Client: Which surface of the target does this binder cover? The target is ferrous iron transport protein A from Propionibacteriaceae, and the binder is a 68-residue minibinder.

Target: MSARVVPDEFTAETTQAVASFETVGSKIVPLSNLHAGDVGVICRLDEEADESITHRLQLLGFDCGREVCLIRQAPLSGPMVFRVCDAQMCLREAQADMIYVRIPDDAAQVVADAEAIVA

Starting binder: SNPPPLPSLEELSDELLEEMMDIIDRWLEASSKEKRKIVQELRDFAEKNGVSAEEVIEQALSQEALNQ

Here is the predicted structure of the unmutated complex.
């Protein structure tokens, strides 16, 4: 009796949903926590930061609902280069700490994928 | 089809990115007289490294706005 191979049928729909960021399996982190290549959607600015600074960040393009990508960061908490609103912007890590983004959470997404298959 | 755009900030090495930000820091703290000299340093930095001087100056202006 040969071992049975279970078909891998079945995450195609779920793969597309992961790309959207509006589904189950996301988390909110400071923008400074991204790694190179990560993409997030800005959800809020730090309410405990100086309002004049956070307002200026919004005017520079870091506003709720905007997609932002970390292109790279220099080592040892160095400057961070982001793409936002089709422009590149360099922030220090302390400035990026004031911006919160929603990103995929792979552990939560794996559980969500399994539950979708069972349902 | 289109001519290639000037390289952007992402083309700077980590070391050059740090250098740009250090020059901007000096510019932010400088007197008005010294600021003019440092603006020329930023332009020279951009030319030497093949990035847009306009983009580098805009980074300096963005940092100034955040420091006010």
């Amino acid at each position: 009796m040969s071992a049975r191979v279970v078909p891998d049928e079945f995450t195609a729909e779920t793969t597309q949903a992961v790309a959207s960021f509006e589904t189950v399996g996301s988390k909110i982190v400071p923008l400074s926590n991204l790694h190179a290549g990560d993409v997030g959607v800005i959800c809020r600015l730090d309410e405990e930061a100086d309002e004049s600074i956070t307002h200026r960040l919004q005017l520079l393009g870091f506003d709720c609902g905007r997609e932002v990508c970390l292109i790279r960061q220099a080592p040892l908490s160095g400057p961070m280069v982001f793409r936002v609103c089709d422009a590149q912007m360099c922030l220090r890590e302390a400035q990026a700490d004031m911006i919160y983004v929603r990103i995929p959470d792979d552990a939560a997404q794996v559980v969500a994928d399994a539950e979708a298959i069972v349902a | 089809s289109n001519p290639p755009p000037l390289p952007s900030l992402e083309e700077l090495s980590d070391e050059l990115l740090e250098e740009m930000m250090d020059i901007i820091d000096r510019w932010l703290e400088a007197s008005s007289k010294e600021k003019r000299k440092i603006v020329q340093e930023l332009r020279d930095f951009a030319e030497k490294n093949g990035v847009s001087a306009e983009e580098v100056i805009e980074q300096a202006l963005s940092q100034e706005a955040l420091n006010q």

Consultant: The binder's opening loop and first helix lie across the target's strands, from I71 to C90, and reach R92. Its third helix meets the strand around target C90 and a helical patch formed by R56, L57 and L60. All structures and outcomes here are computed predictions, with no experimental confirmation.

Client: How does the binder fare with E55P/L66F?

Consultant: It ranks lower than the start. Both replacements are in the third helix. Binder L66 rests on target R56, L57 and L60, whereas phenylalanine keeps only L57 and turns toward L91, Q95 and M98. Position 55 makes no lasting contact either way, but proline can strain a helix, so either change could be responsible.

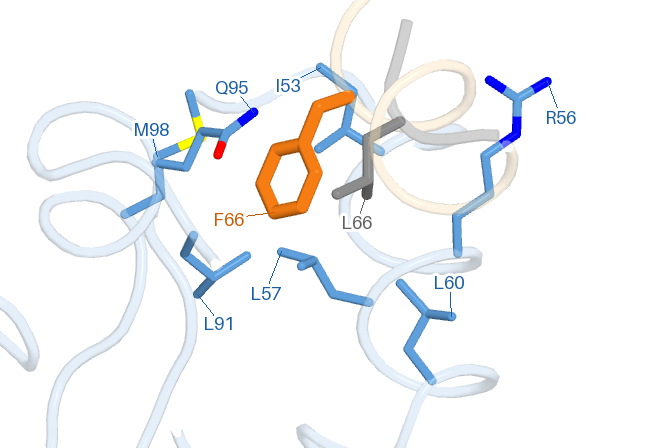
Binder L66F near target R56, L57, L60, L91, Q95 and M98, with the old side chain gray, the new one orange and target residues blue. Each close-up shows one of several predicted models, with close polar atoms joined by dashes; the text follows the consensus of the predictions, so the two can differ.

Client: What about E58R, in the same helix?

Consultant: That variant is superior by the score and becomes the incumbent. Neither side chain holds a steady contact with the target, so the contacts don't explain the gain. Reversing the charge might help through longer-range electrostatics.

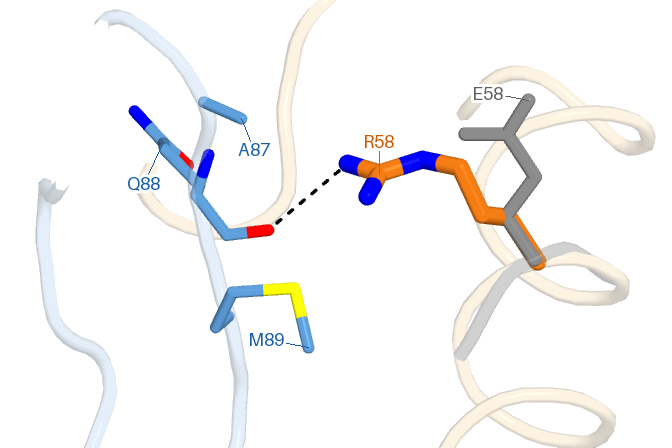
Binder E58R beside target A87, Q88 and M89.

Client: And adding L9P/E18I?

Consultant: It is predicted to bind far worse. In the opening loop, binder L9 makes a backbone hydrogen bond to target Q88, which is lost with proline. In the first helix, E18 lies against target A74 and P79, while isoleucine only grazes them. The binder shifts, losing packing on target C90 and R92. This pair alone can't apportion the blame.

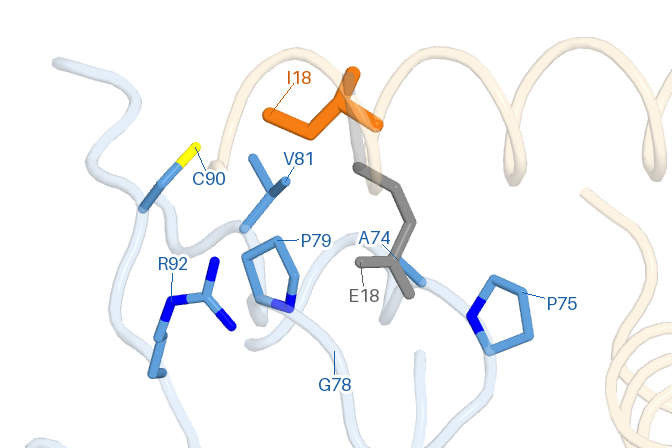
Binder E18I with target A74, P75, G78 and P79.

Client: Suppose L9P is paired with L66I instead?

Consultant: The pair is inferior to the incumbent by the score. Binder position 9 again loses its hydrogen bond to target Q88. Isoleucine at 66 keeps target L57 and L60 but trades R56 for Q95. Since that end retains its hydrophobic partners, I suspect the proline more.

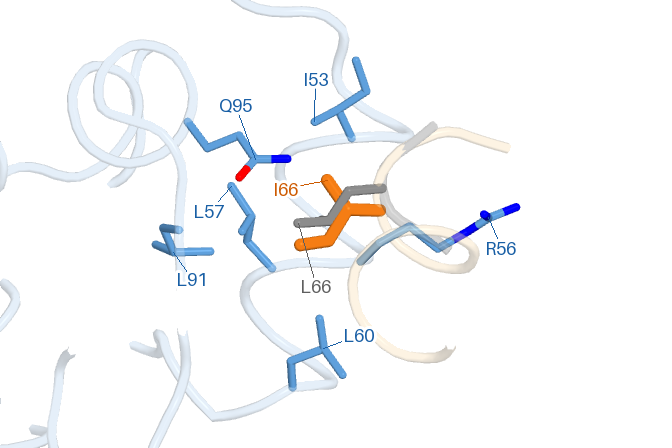
Binder L66I among target R56, L57, L60 and Q95.

Client: What does L17F do in the first helix?

Consultant: It ranks much lower. Binder L17 sits on target P79, V81 and C90, and phenylalanine keeps these and adds R72. However, the neighbors suffer: binder D14 loses target A74, E18 loses P79, and M20 loses C90. The ring is probably too bulky for the helix to settle closely.

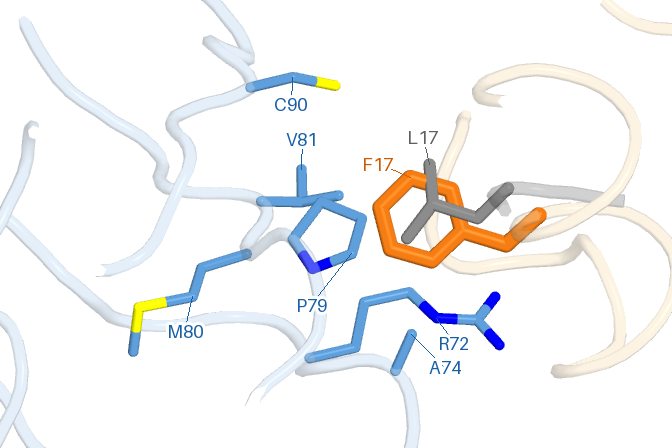
Binder L17F with target R72, P79, V81 and C90.

Client: How does L9P do by itself?

Consultant: Predicted binding is worse. The backbone hydrogen bond to target Q88 gives way to one with R72, and binder L17 slips off target C90. Proline has no amide hydrogen and restricts the backbone, which plausibly keeps the loop from lining up with the target strand.

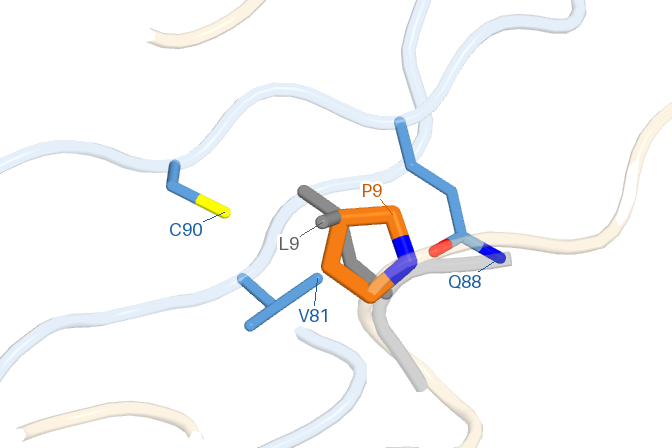
Binder L9P near target V81, Q88 and C90.

Client: What happens with S62A/Q63N in the third helix?

Consultant: The variant ranks below the incumbent. Binder S62 lies against target L60, which alanine hardly reaches. Binder Q63 hydrogen-bonds to both the target's C90 backbone and Q95, and the shorter asparagine manages only C90. A new salt bridge from binder E18 to target R92 evidently doesn't compensate. Either replacement could carry the cost.

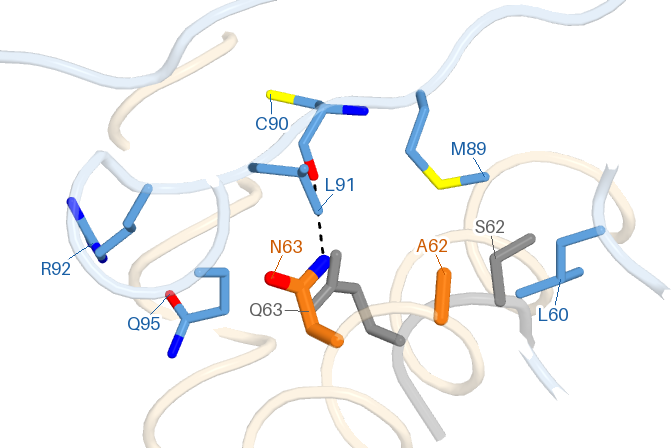
Binder S62A/Q63N with target L60, C90 and Q95.

Client: And L28V/A65F?

Consultant: This one is predicted to bind better, so the incumbent now carries L28V/E58R/A65F. Binder A65, in the third helix, merely brushes target R56. Phenylalanine spreads over R56, L59 and L60, and binder Q68 gains a backbone hydrogen bond to R56. An aromatic ring suits two leucines and an arginine's aliphatic stem. Position 28, in the first helix, has no stable target contact, making A65F the likelier contributor, though the two aren't separated.

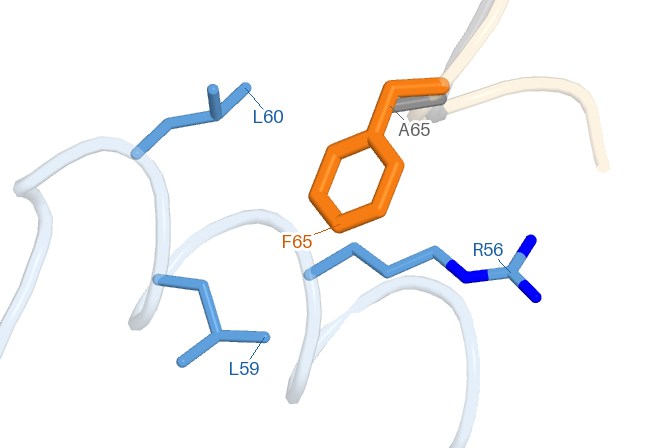
Binder A65F against target R56, L59 and L60.

Client: What does L66I alone do on that background?

Consultant: The ranking is essentially unchanged, and the incumbent keeps leucine. Isoleucine again exchanges target R56 for Q95 while holding L57 and L60. Either aliphatic side chain seems adequate, consistent with proline having caused the loss in L9P/L66I.

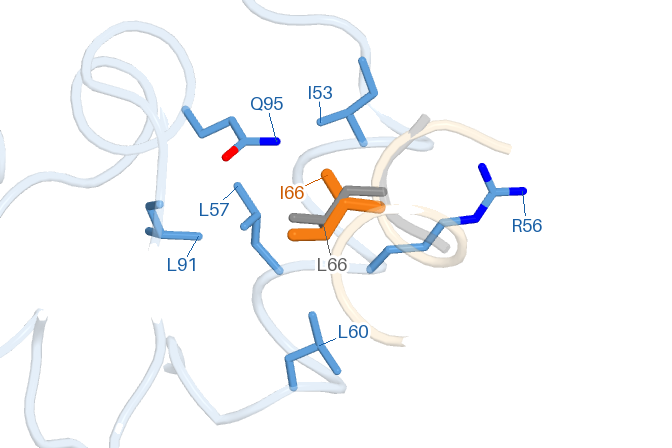
Binder L66I near target R56, L57, L60 and Q95.

Client: How about L9P/Q68N?

Consultant: By the score, it is inferior. Binder L9 here both hydrogen-bonds to target Q88 and packs against C90, and proline only skims them. At the binder's tail, asparagine preserves the backbone bond from position 68 to target R56. That points to the proline, which was costly alone too.

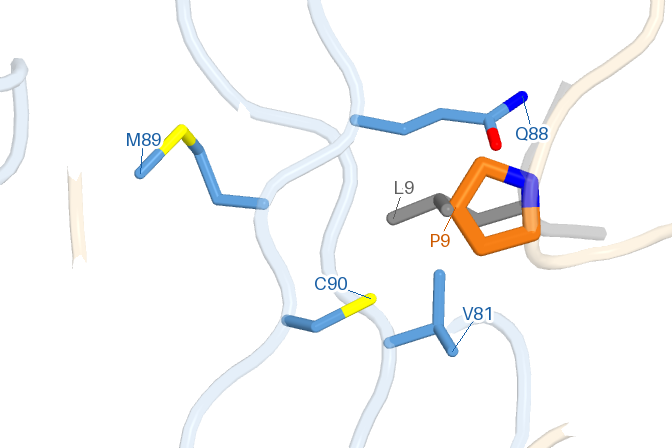
Binder L9P beside target Q88, M89 and C90.

Client: What comes of S13T/D14F, where the loop enters the first helix?

Consultant: It ranks about level with the incumbent, which stays. Serine and threonine at binder position 13 both make only glancing contact with target R72. Binder D14 forms a salt bridge with R72 and touches A74 and P75, while phenylalanine lies along R72, Q73, A74 and P75. Broader packing may offset the lost charge pair.

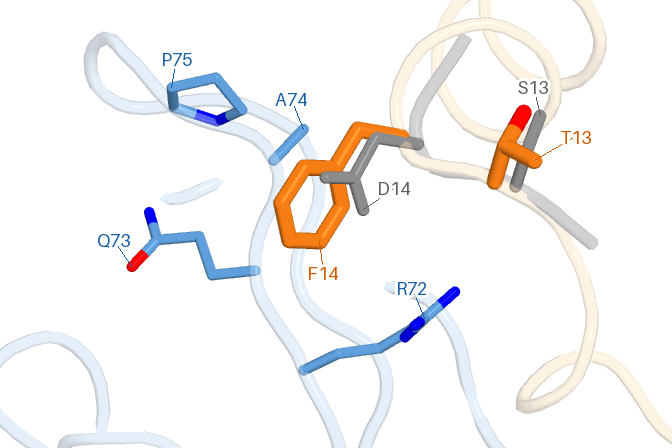
Binder S13T/D14F with target R72, Q73, A74 and P75.

Client: And L17R?

Consultant: The prediction is for much weaker binding. In this incumbent, binder L17 nestles against target R72 and V81. Arginine touches V81 and C90 but brings a positive charge close to R72, and binder Q59 loses its hydrogen bond to the target's Q88 backbone. Repulsion is a likely cause. Together with L17F, this suggests the site suits a compact, nonpolar side chain.

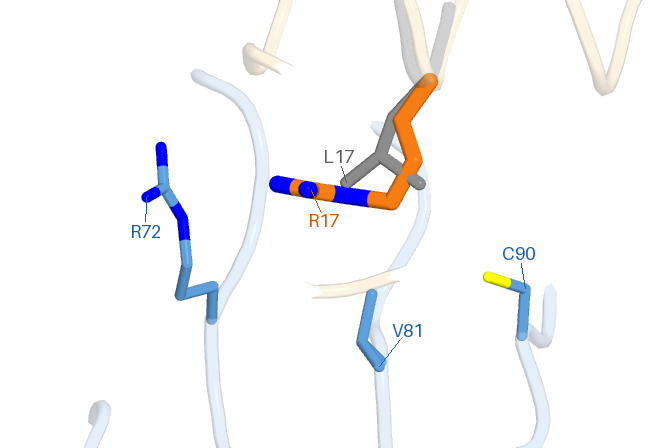
Binder L17R near target R72, V81 and C90.

Client: What does E18I do without a partner?

Consultant: There is no real difference by the score, so it isn't carried forward. Isoleucine covers target A74 and P79 just as glutamate does, suggesting that these nonpolar residues need only some hydrocarbon to rest against. The large drop with L9P/E18I may reflect the combination, though that was on an earlier incumbent.

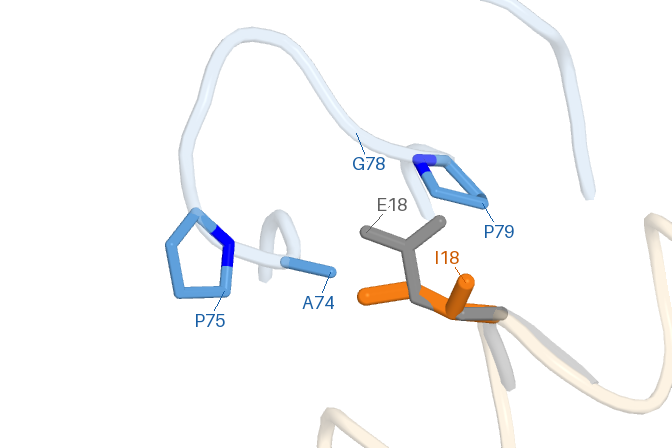
Binder E18I alongside target A74, P75 and P79.

Client: What about V51A, in the loop before the third helix?

Consultant: Predicted binding stays about the same, and valine remains. Neither residue has a persistent contact with the target, so trimming the side chain takes nothing obvious from the interface.

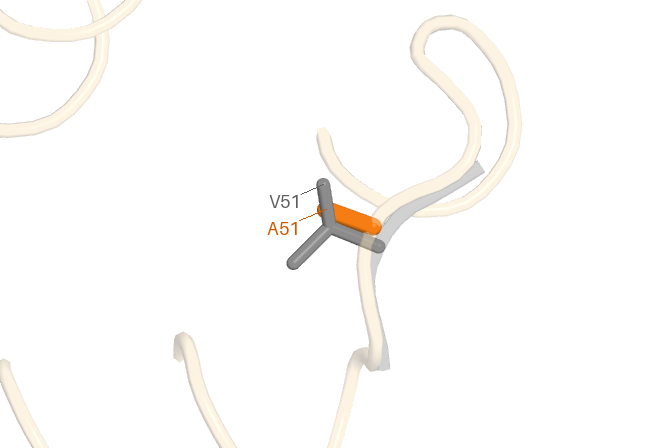
Binder V51A, with no target residue close enough to be drawn.

Client: And R58N?

Consultant: The two rank about equally, and the incumbent keeps arginine. Binder R58 only grazes target A87, Q88 and M89, and asparagine makes no steady contact. Since a neutral residue does as well, the earlier gain may have come from removing glutamate more than from adding a positive charge.

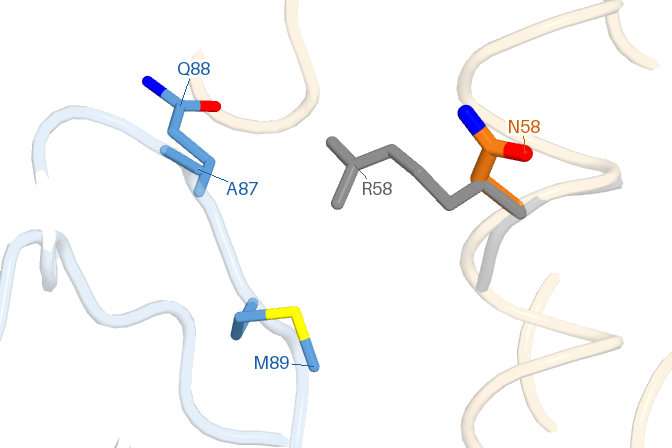
Binder R58N near target A87, Q88 and M89.

Client: How does E10W fare in the opening loop?

Consultant: It roughly ties by the score and isn't adopted. Binder E10 packs against target I71 and hydrogen-bonds to Q88 through both backbone and side chain. Tryptophan loses the side-chain bond but retains the rest, so the backbone pairing and the cover over I71 may be what count.

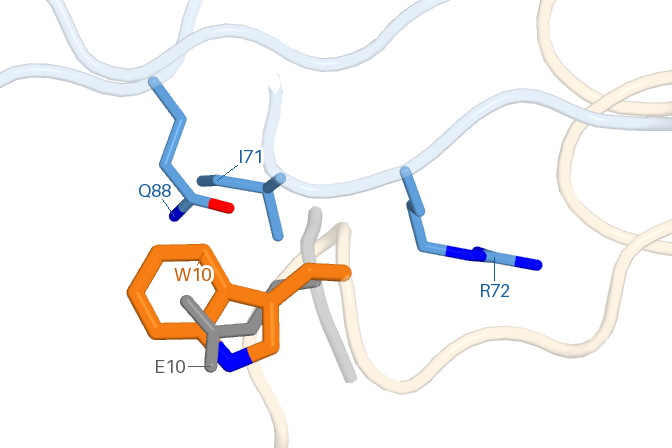
Binder E10W with target I71, R72 and Q88.

Client: What is the effect of Q63A?

Consultant: It is predicted to bind worse. Alanine can form neither of binder Q63's hydrogen bonds, to the target's C90 backbone and to Q95, and has no lasting contact in their place. This single replacement supports the idea that a long polar side chain matters here, as S62A/Q63N suggested.

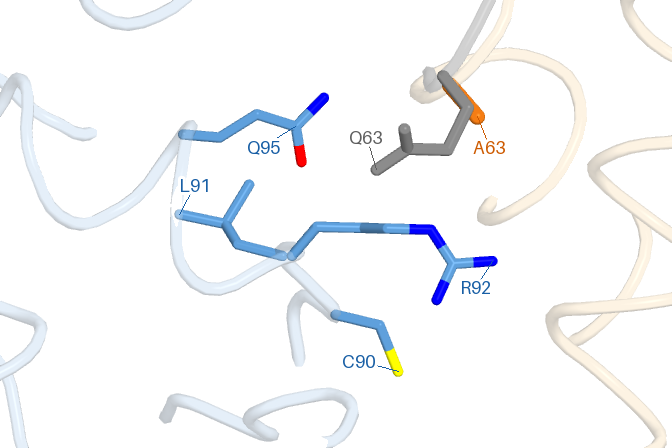
Binder Q63A with target C90, L91, R92 and Q95.

Client: And L12F/F65H?

Consultant: That variant ranks lower. In the binder's loop, position 12 keeps its backbone hydrogen bond to target R72. Histidine at 65 still meets target R56 and L60 but loses L59. A smaller, more polar ring probably suits those leucines less well, although a cost from L12F can't be excluded.

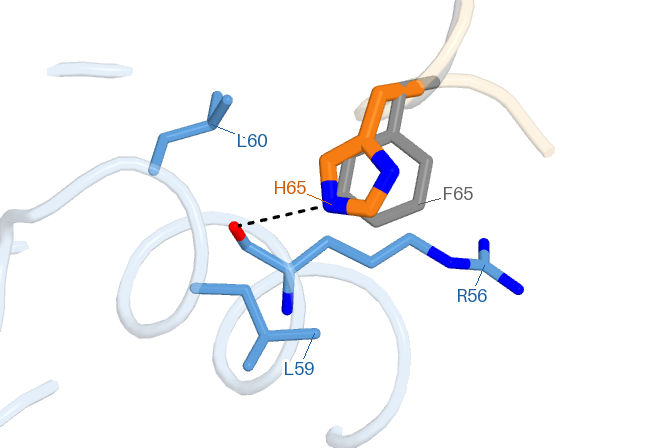
Binder F65H against target R56, L59 and L60.

Client: Which design comes out best overall?

Consultant: The incumbent with L28V/E58R/A65F. It ranks above the start, and its interface is predicted with confidence.

Its sequence is: SNPPPLPSLEELSDELLEEMMDIIDRWVEASSKEKRKIVQELRDFAEKNGVSAEEVIRQALSQEFLNQ

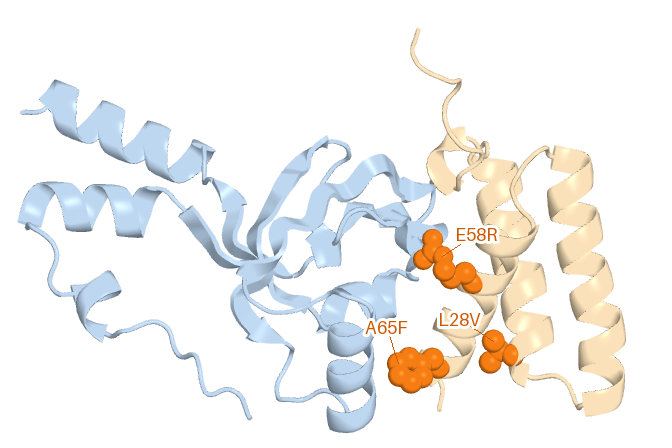
The final complex, with the target pale blue, the binder pale orange and the side chains that differ from the start shown as orange spheres.

Client: So what does this target want from a binder?

Consultant: The predictions favor a loop whose backbone, at binder positions 9, 10 and 12, pairs with target Q88 and R72. In the first helix they favor leucine at 17, against target R72 and V81. Binder M20 and M21 cover target C90, and D25 pairs with R92, though none of those three was varied.

In the third helix, binder Q59, also unvaried, hydrogen-bonds to the target's Q88 and C90 backbone, and glutamine is preferred at 63, bridging C90 and Q95. The patch of target R56, L57, L59 and L60 appears to suit phenylalanine at binder 65 and leucine or isoleucine at 66. Binder positions 10, 13, 14, 18 and 51 tolerated the replacements tried.

The predictions argue against proline at binder 9, a bulky ring or positive charge at 17, glutamate at 58, and a shortened side chain at 63.